# Mutating a nanobody against the conjugative transfer protein PilI

The nanobody covered a patch of PilI, from Enterobacteriaceae, made up of a strand, a helix and the loop following each. This surface offered exposed backbone, hydrophobic side chains and several charges.

PilI sequence: MPQQHPGRLQILVVDAHCKRRLFSTKTPTDPDELARRFCTPDNCLVVVLRDNRFLFRLERAPGSHCRWHKGSSSRHQHLQDWLS

Starting nanobody: DVQLVESGGGLVQAGGSLRLSCAASGFTSKNYPWYWGRQAPGKGREWVSFISNDGIVDAYASSVKGRFTISRDNAKNTLYLQMNNLKPEDTALYYCAKGNPSSYGGGPSSWGQGTQVTVSS

Modelled complex:
Amino acid sequence: MPQQHPGRLQILVVDAHCKRRLFSTKTPTDPDELARRFCTPDNCLVVVLRDNRFLFRLERAPGSHCRWHKGSSSRHQHLQDWLS
Amino acid sequence: DVQLVESGGGLVQAGGSLRLSCAASGFTSKNYPWYWGRQAPGKGREWVSFISNDGIVDAYASSVKGRFTISRDNAKNTLYLQMNNLKPEDTALYYCAKGNPSSYGGGPSSWGQGTQVTVSS
Repeated sequence: MPQQHPGRLQILVVDAHCKRRLFSTKTPTDPDELARRFCTPDNCLVVVLRDNRFLFRLERAPGSHCRWHKGSSSRHQHLQDWLS
Repeated sequence: DVQLVESGGGLVQAGGSLRLSCAASGFTSKNYPWYWGRQAPGKGREWVSFISNDGIVDAYASSVKGRFTISRDNAKNTLYLQMNNLKPEDTALYYCAKGNPSSYGGGPSSWGQGTQVTVSS
């Protein structure tokens, strides 16, 4: 089936207790807007991937409730690198 | 004031299907993310599925992915879990939970009382 699908976004979220959860989208959506939903006080790292490939991450600044820093480079380029 | 009532559990043979419902009252369900969780005998509670407030994001535990589908009907203020190809290890008390927008993806704030699912071999 030919697809104009921009690819499935995957969101790996790490909470303050180092628990990891993997979310996915049902429909195409803006990666930055999606990631911001997970920038809450209970979370400390949000990694966004498309079709299992790293796009960017958001990291909560130490000691901050609301400040997040975006990183667009990583040694971990594939979803499995983040899960292992 | 928040009340969550699960239903649709029962006894089913392995390979069968069930559809669980969670009726919510005391709030408008479309404003919140939602979870399904379960607790098997002698085990801790584990999360099963998540759906965002607008329905565009979902997540599933690896043990149920491809077999279970979470959905919502905002007009009925109701959350659903369609469970297909059930296995004996899916036997558990299943409960729904309201998520917290300030804890998006982190965990639920309210729980239902649960509905029993028993899968026989």

Numbering runs sequentially along each chain, without an antibody scheme. The binder's CDR2 lay along PilI F23 to T29 and reached the helix at R37, while CDR3 met PilI R21, R37, F38, D42 and N43. Every structure and outcome here was computed, and none was measured. The starting design served as the first lead.

## 1. I56S, S102G, G106S

Binder I56 paired its backbone with PilI K26 and rested against T29 and R37. Binder S102 grazed PilI T40 and P41, and the G106 backbone hydrogen-bonded to PilI R21. According to the prediction, these mutations made the binder worse at holding the target. No reliable pose emerged, leaving the cause open.

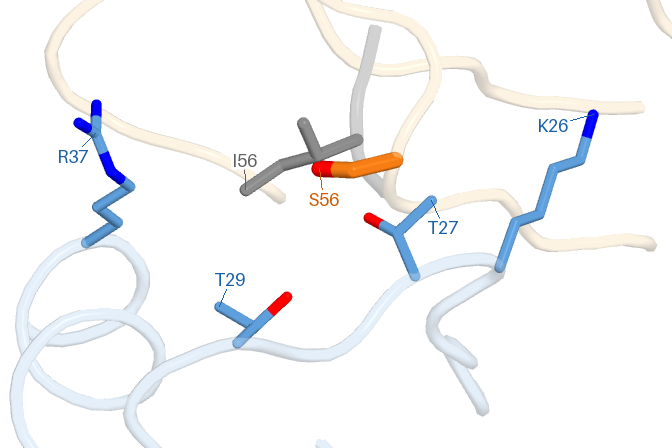
I56S beside PilI K26, T27, T29 and R37, with the old side chain gray, the new one orange and target residues blue. The close-ups each come from a single predicted structure, whose polar contacts are dashed; the discussion ignores those that don't recur across predictions.

## 2. F50W, S52E, P101Y

Binder F50 leaned on PilI F23, while S52 and P101 only brushed PilI R37 and T40, respectively. Under these mutations, predicted affinity fell sharply. The binder could not be placed with confidence; three larger side chains may have crowded the interface.

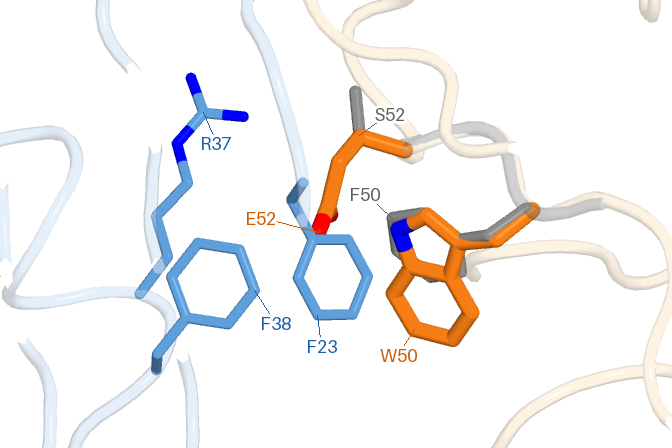
F50W and S52E overlaid on the earlier pose, with PilI F23, R37 and F38.

## 3. P101M, Y104F, G105F

In CDR3, Y104 lay against PilI R37 and F38 and hydrogen-bonded to R37 and N43. Binder P101 skimmed PilI T40, and the G105 backbone bonded to PilI R21. Against the target, this variant was predicted to perform far worse than the current lead. Its pose was uncertain, but losing the tyrosine hydroxyl or glycine's flexibility could have contributed.

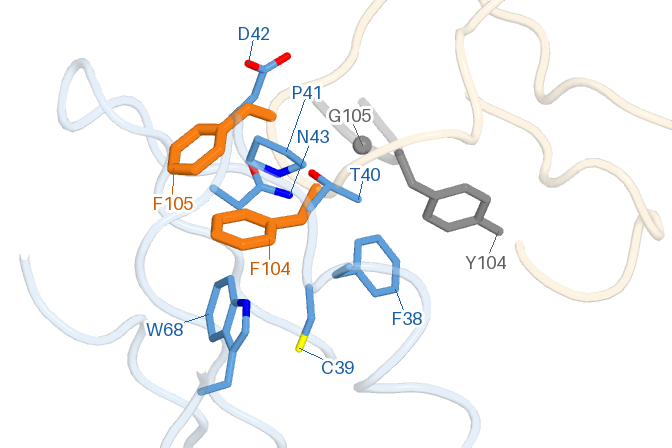
Y104F and G105F overlaid on the earlier pose, with PilI F38 through N43 and W68.

## 4. S102G, G107P

Binder S102 lightly touched PilI T40 and P41, and G107 had no steady partner. Together, these CDR3 mutations weakened predicted binding. The new glycine grazed PilI T40 and the proline grazed D42, contacts too marginal to explain the loss.

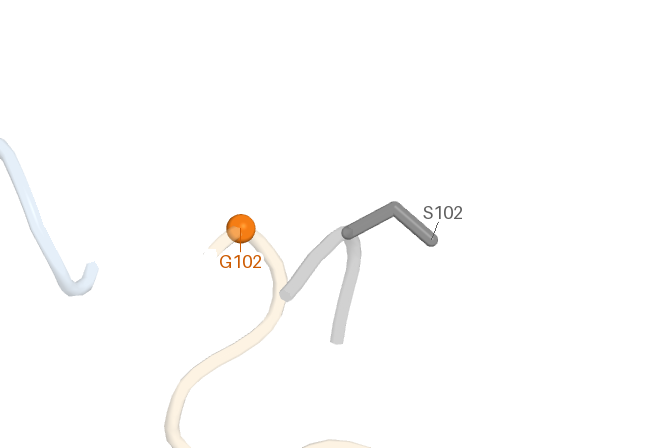
S102G, with no PilI residue close enough to be drawn.

## 5. I56N, P101R

Binder I56 set a hydrocarbon side chain against PilI T29 and R37, while P101 just reached PilI T40. With these mutations, modelled binding came out stronger, and the variant became the current lead.

N56 kept the backbone pairing with PilI K26 and added hydrogen bonds to the K26 and T27 backbone and the T27 and T29 side chains. An amide probably suited this polar loop better, although R101, which brushed PilI R37, was not tested separately. Binder Y104 gained contact with PilI L34 and a backbone pairing with R37. Meanwhile, binder D54 lost its salt bridge to PilI R37, and D58 lost a hydrogen bond to PilI S24 and its packing against K26.

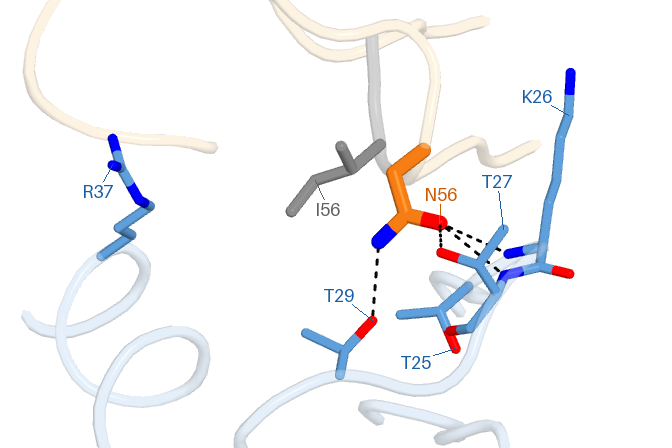
I56N with PilI T25, K26, T27, T29 and R37.

## 6. V57I, D58S

In CDR2, V57 sat against PilI F23 and L34, while D58 paired backbones with PilI S24 and formed a salt bridge with K26. The prediction made this variant much worse at holding the target. I57 kept its hydrophobic partners and S58 its backbone pairing, but the salt bridge disappeared, as did binder Y104's contact with PilI L34. The missing charge was a plausible cause, though the bulkier isoleucine may have contributed.

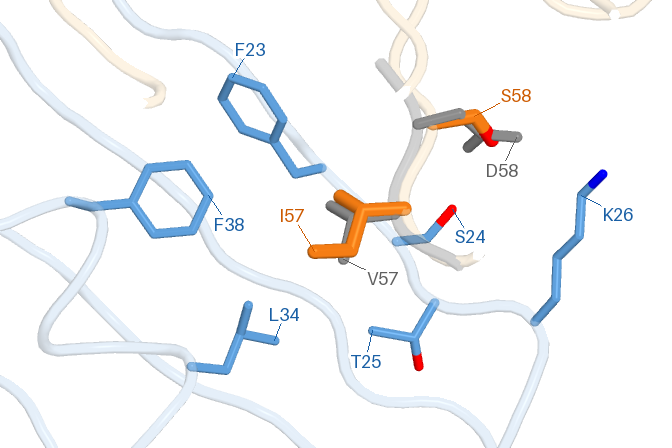
V57I and D58S with PilI F23 through K26, L34 and F38.

## 7. G55Q, N56T, Y104D

Binder G55 skimmed PilI K26, N56 hydrogen-bonded to the same loop, and Y104 covered PilI L34, R37 and F38. Under these mutations, computed affinity dropped steeply. There was no dependable pose. Replacing an aromatic ring with a carboxylate beside hydrophobic residues was probably costly.

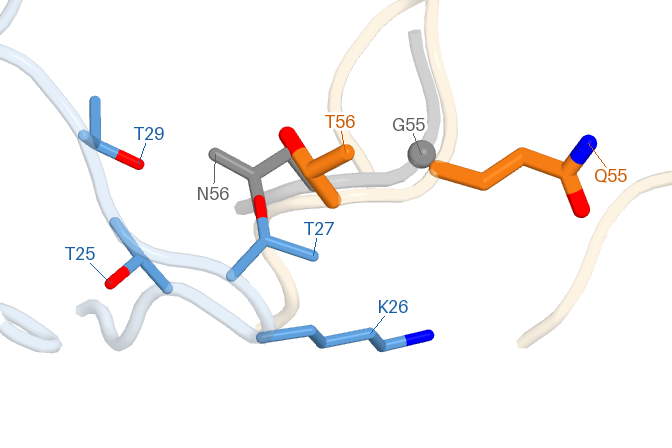
N56T and G55Q overlaid on the earlier pose, with PilI T25, K26, T27 and T29.

## 8. N56Y, A59V, S102Q

Binder N56 engaged PilI K26, T27 and T29, A59 rested on PilI F23, and S102 grazed PilI R37. This variant performed far worse than the current lead in the prediction. Its placement was unresolved; tyrosine may have been too large for the space asparagine occupied.

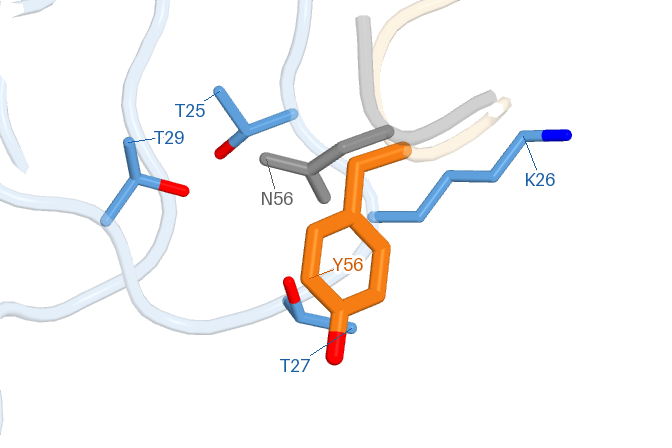
N56Y overlaid on the earlier pose, with PilI T25, K26, T27 and T29.

## 9. I51F, N56D

Binder I51 made no lasting target contact, whereas N56 bonded to PilI's polar loop. These CDR2 mutations greatly weakened predicted binding, and no trustworthy pose remained. Aspartate cannot donate hydrogen bonds as the amide can, which may have mattered, but phenylalanine could also have distorted CDR2.

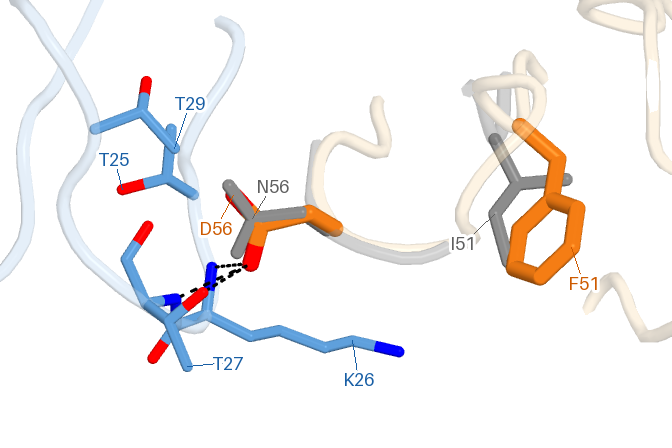
N56D and I51F with PilI T25, K26, T27 and T29.

## 10. N56S, S103L

Binder N56 spanned PilI K26, T27 and T29, and S103 lay at the fringe of PilI R37 and T40. With these mutations, modelled binding came out much weaker than for the current lead. Contacts could not be assigned reliably, though serine was perhaps too short to span the loop.

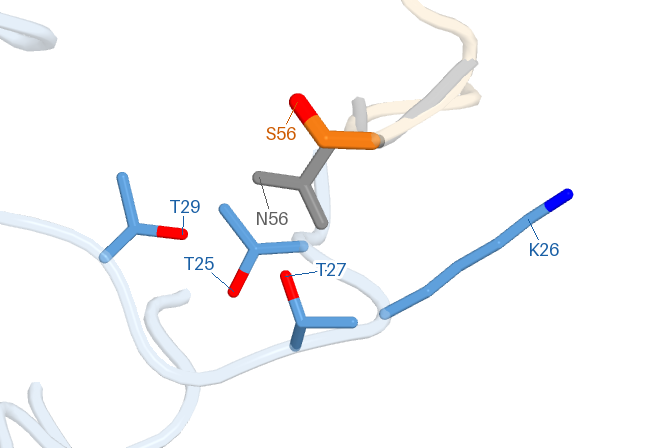
N56S overlaid on the earlier pose, with PilI T25, K26, T27 and T29.

## 11. S102G, Y104S

Binder S102 brushed PilI R37, while Y104 nestled against PilI L34, R37 and F38. According to the prediction, the pair left the binder far worse at holding the target. No convincing pose was found. Removing the ring from the helix seemed the likelier cause.

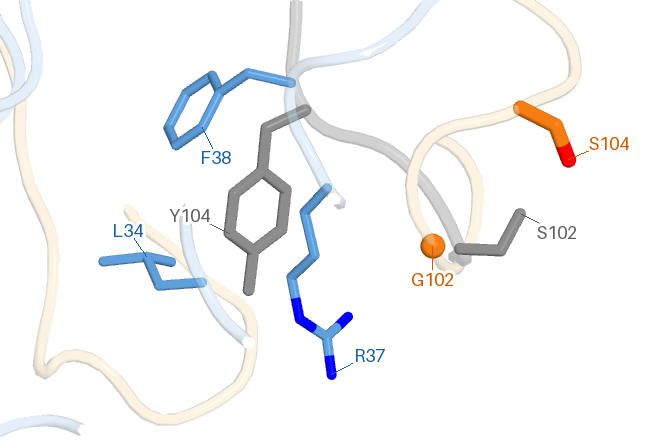
Y104S and S102G overlaid on the earlier pose, with PilI L34, R37 and F38.

## 12. S102G, G107P

The pair from variant 4 recurred, now alongside N56 and R101. Binder S102 grazed PilI R37, and G107 had no steady contact. Under these mutations, predicted affinity went up, and the variant became the current lead.

G102 only skimmed PilI R37, and P107 PilI D42, so contacts did not explain the gain. Glycine loosens a backbone and proline restricts it, so the pair may have favored a CDR3 shape that helped only after I56N and P101R.

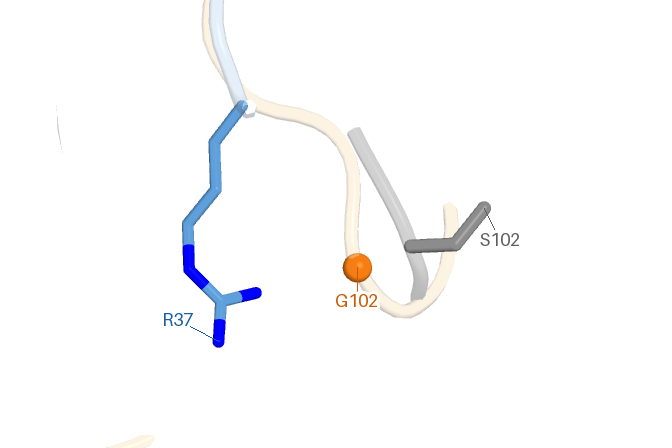
S102G with PilI R37.

## 13. N56L, G105I

Binder N56 hydrogen-bonded to the PilI loop, and G105 lightly touched PilI N43. Against the target, this variant was computed to perform far worse than the current lead. The pose was unreliable. Leucine's side chain cannot hydrogen-bond, a likely penalty, and isoleucine may have strained CDR3.

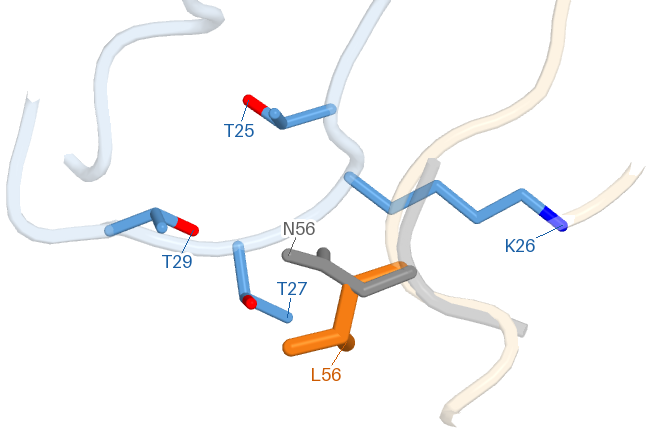
N56L overlaid on the earlier pose, with PilI T25, K26, T27 and T29.

## 14. N56D, S103G, S109D

Binder N56 held PilI K26, T27 and T29, S103 grazed PilI R37 and T40, and S109 had no stable partner. These mutations severely weakened modelled binding.

D56 retained most loop contacts but lost the side-chain bond to the PilI K26 backbone, consistent with a missing amide donor. Binder Y104 also lost PilI L34. G103 stayed peripheral and D109 unengaged, although either could have acted indirectly.

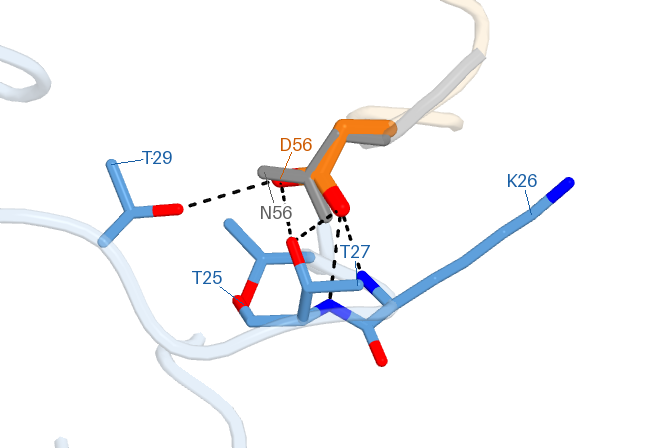
N56D with PilI T25, K26, T27 and T29.

## 15. S103R, Y104F, G105P

Binder Y104 lay on the PilI helix, flanked by S103, just touching PilI R37 and T40, and G105, just touching PilI N43. With these mutations, predicted binding came out far weaker than for the current lead. No clear pose emerged. Repulsion from PilI R37, the missing hydroxyl and a stiffened backbone were all possible causes.

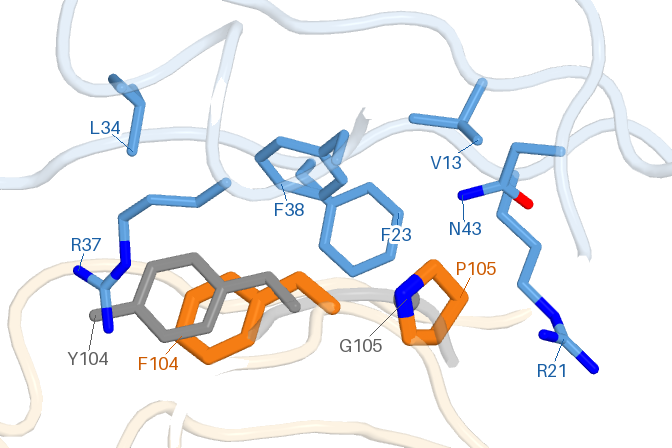
Y104F and G105P with PilI residues including R21, F23, L34, R37, F38 and N43.

## 16. W34M, N53E, S103Y

Neither W34 in CDR1 nor N53 in CDR2 contacted the target steadily, and S103 only brushed PilI R37 and T40. According to the prediction, these mutations made the binder better at holding the target, and the variant became the current lead.

E53 formed a salt bridge with PilI R37, and Y103 settled against PilI R37 and T40. Binder G102 and Y104 gained backbone hydrogen bonds to PilI R37 and N43, respectively. Meeting the arginine with both an opposite charge and a broad ring probably helped, but no mutation was isolated, including W34M, which made no steady contact.

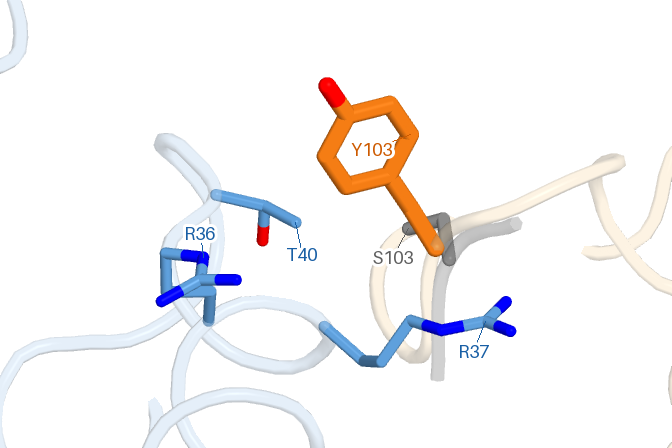
S103Y with PilI R36, R37 and T40.

## 17. A59V, Y103S, Y104L

Binder A59 touched PilI F23, while Y103 and Y104 together covered PilI L34, R37, F38 and T40. Under these mutations, expected affinity fell sharply.

V59 still met PilI F23, but S103 kept only glancing contacts and L104 lost PilI L34 and N43. The pose shifted, breaking binder N56's bonds to PilI K26 and parting framework W47 from PilI R21. New contacts from binder F50, D58 and Y60 to PilI F38, T27 and S24, respectively, apparently did not compensate. The tyrosines may have helped hold the binder in position.

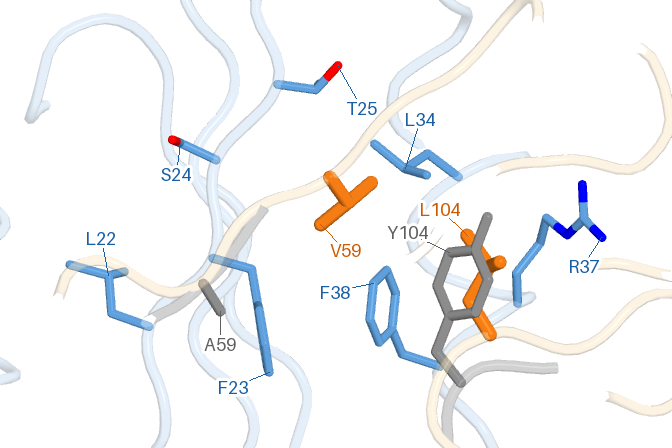
Y104L and A59V with PilI L22 through T25, L34, R37 and F38.

## The final design and what PilI favored

Variant 16 was the best design, predicted to bind far better than the start. It carried W34M, N53E, I56N, P101R, S102G, S103Y and G107P.

Final nanobody: DVQLVESGGGLVQAGGSLRLSCAASGFTSKNYPMYWGRQAPGKGREWVSFISEDGNVDAYASSVKGRFTISRDNAKNTLYLQMNNLKPEDTALYYCAKGNRGYYGGPPSSWGQGTQVTVSS

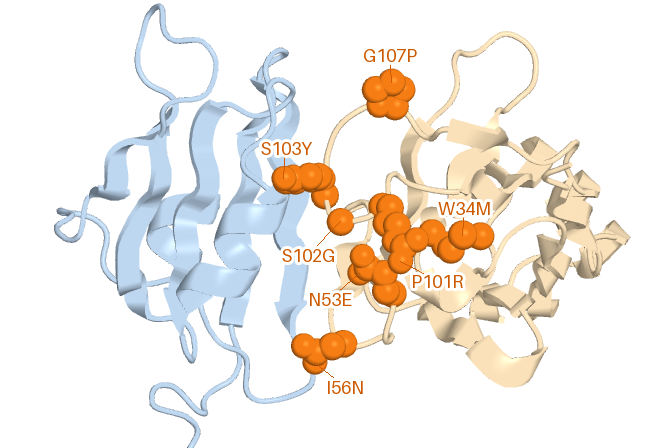
The final complex, with PilI pale blue, the binder pale orange and side chains that differ from the start as orange spheres.

Along PilI's strand and polar loop, the predictions favored asparagine at binder position 56, able to both donate and accept hydrogen bonds, and an acidic residue at 58 facing PilI K26. Hydrophobic binder residues F50, V57 and A59 covered PilI F23. At the helix, they favored tyrosine at 104 against PilI L34, R37 and F38, with an aromatic ring at 103 and a carboxylate at 53 around PilI R37. Binder G102 and P107 helped only once N56 and R101 were present.

The predictions argued against replacing binder N56 or Y104, even with close relatives, substituting G105, or enlarging the side chains facing PilI F23. Each of those changes came with other mutations, so the evidence was strongest at 56 and 104, where varied replacements repeatedly accompanied large predicted losses.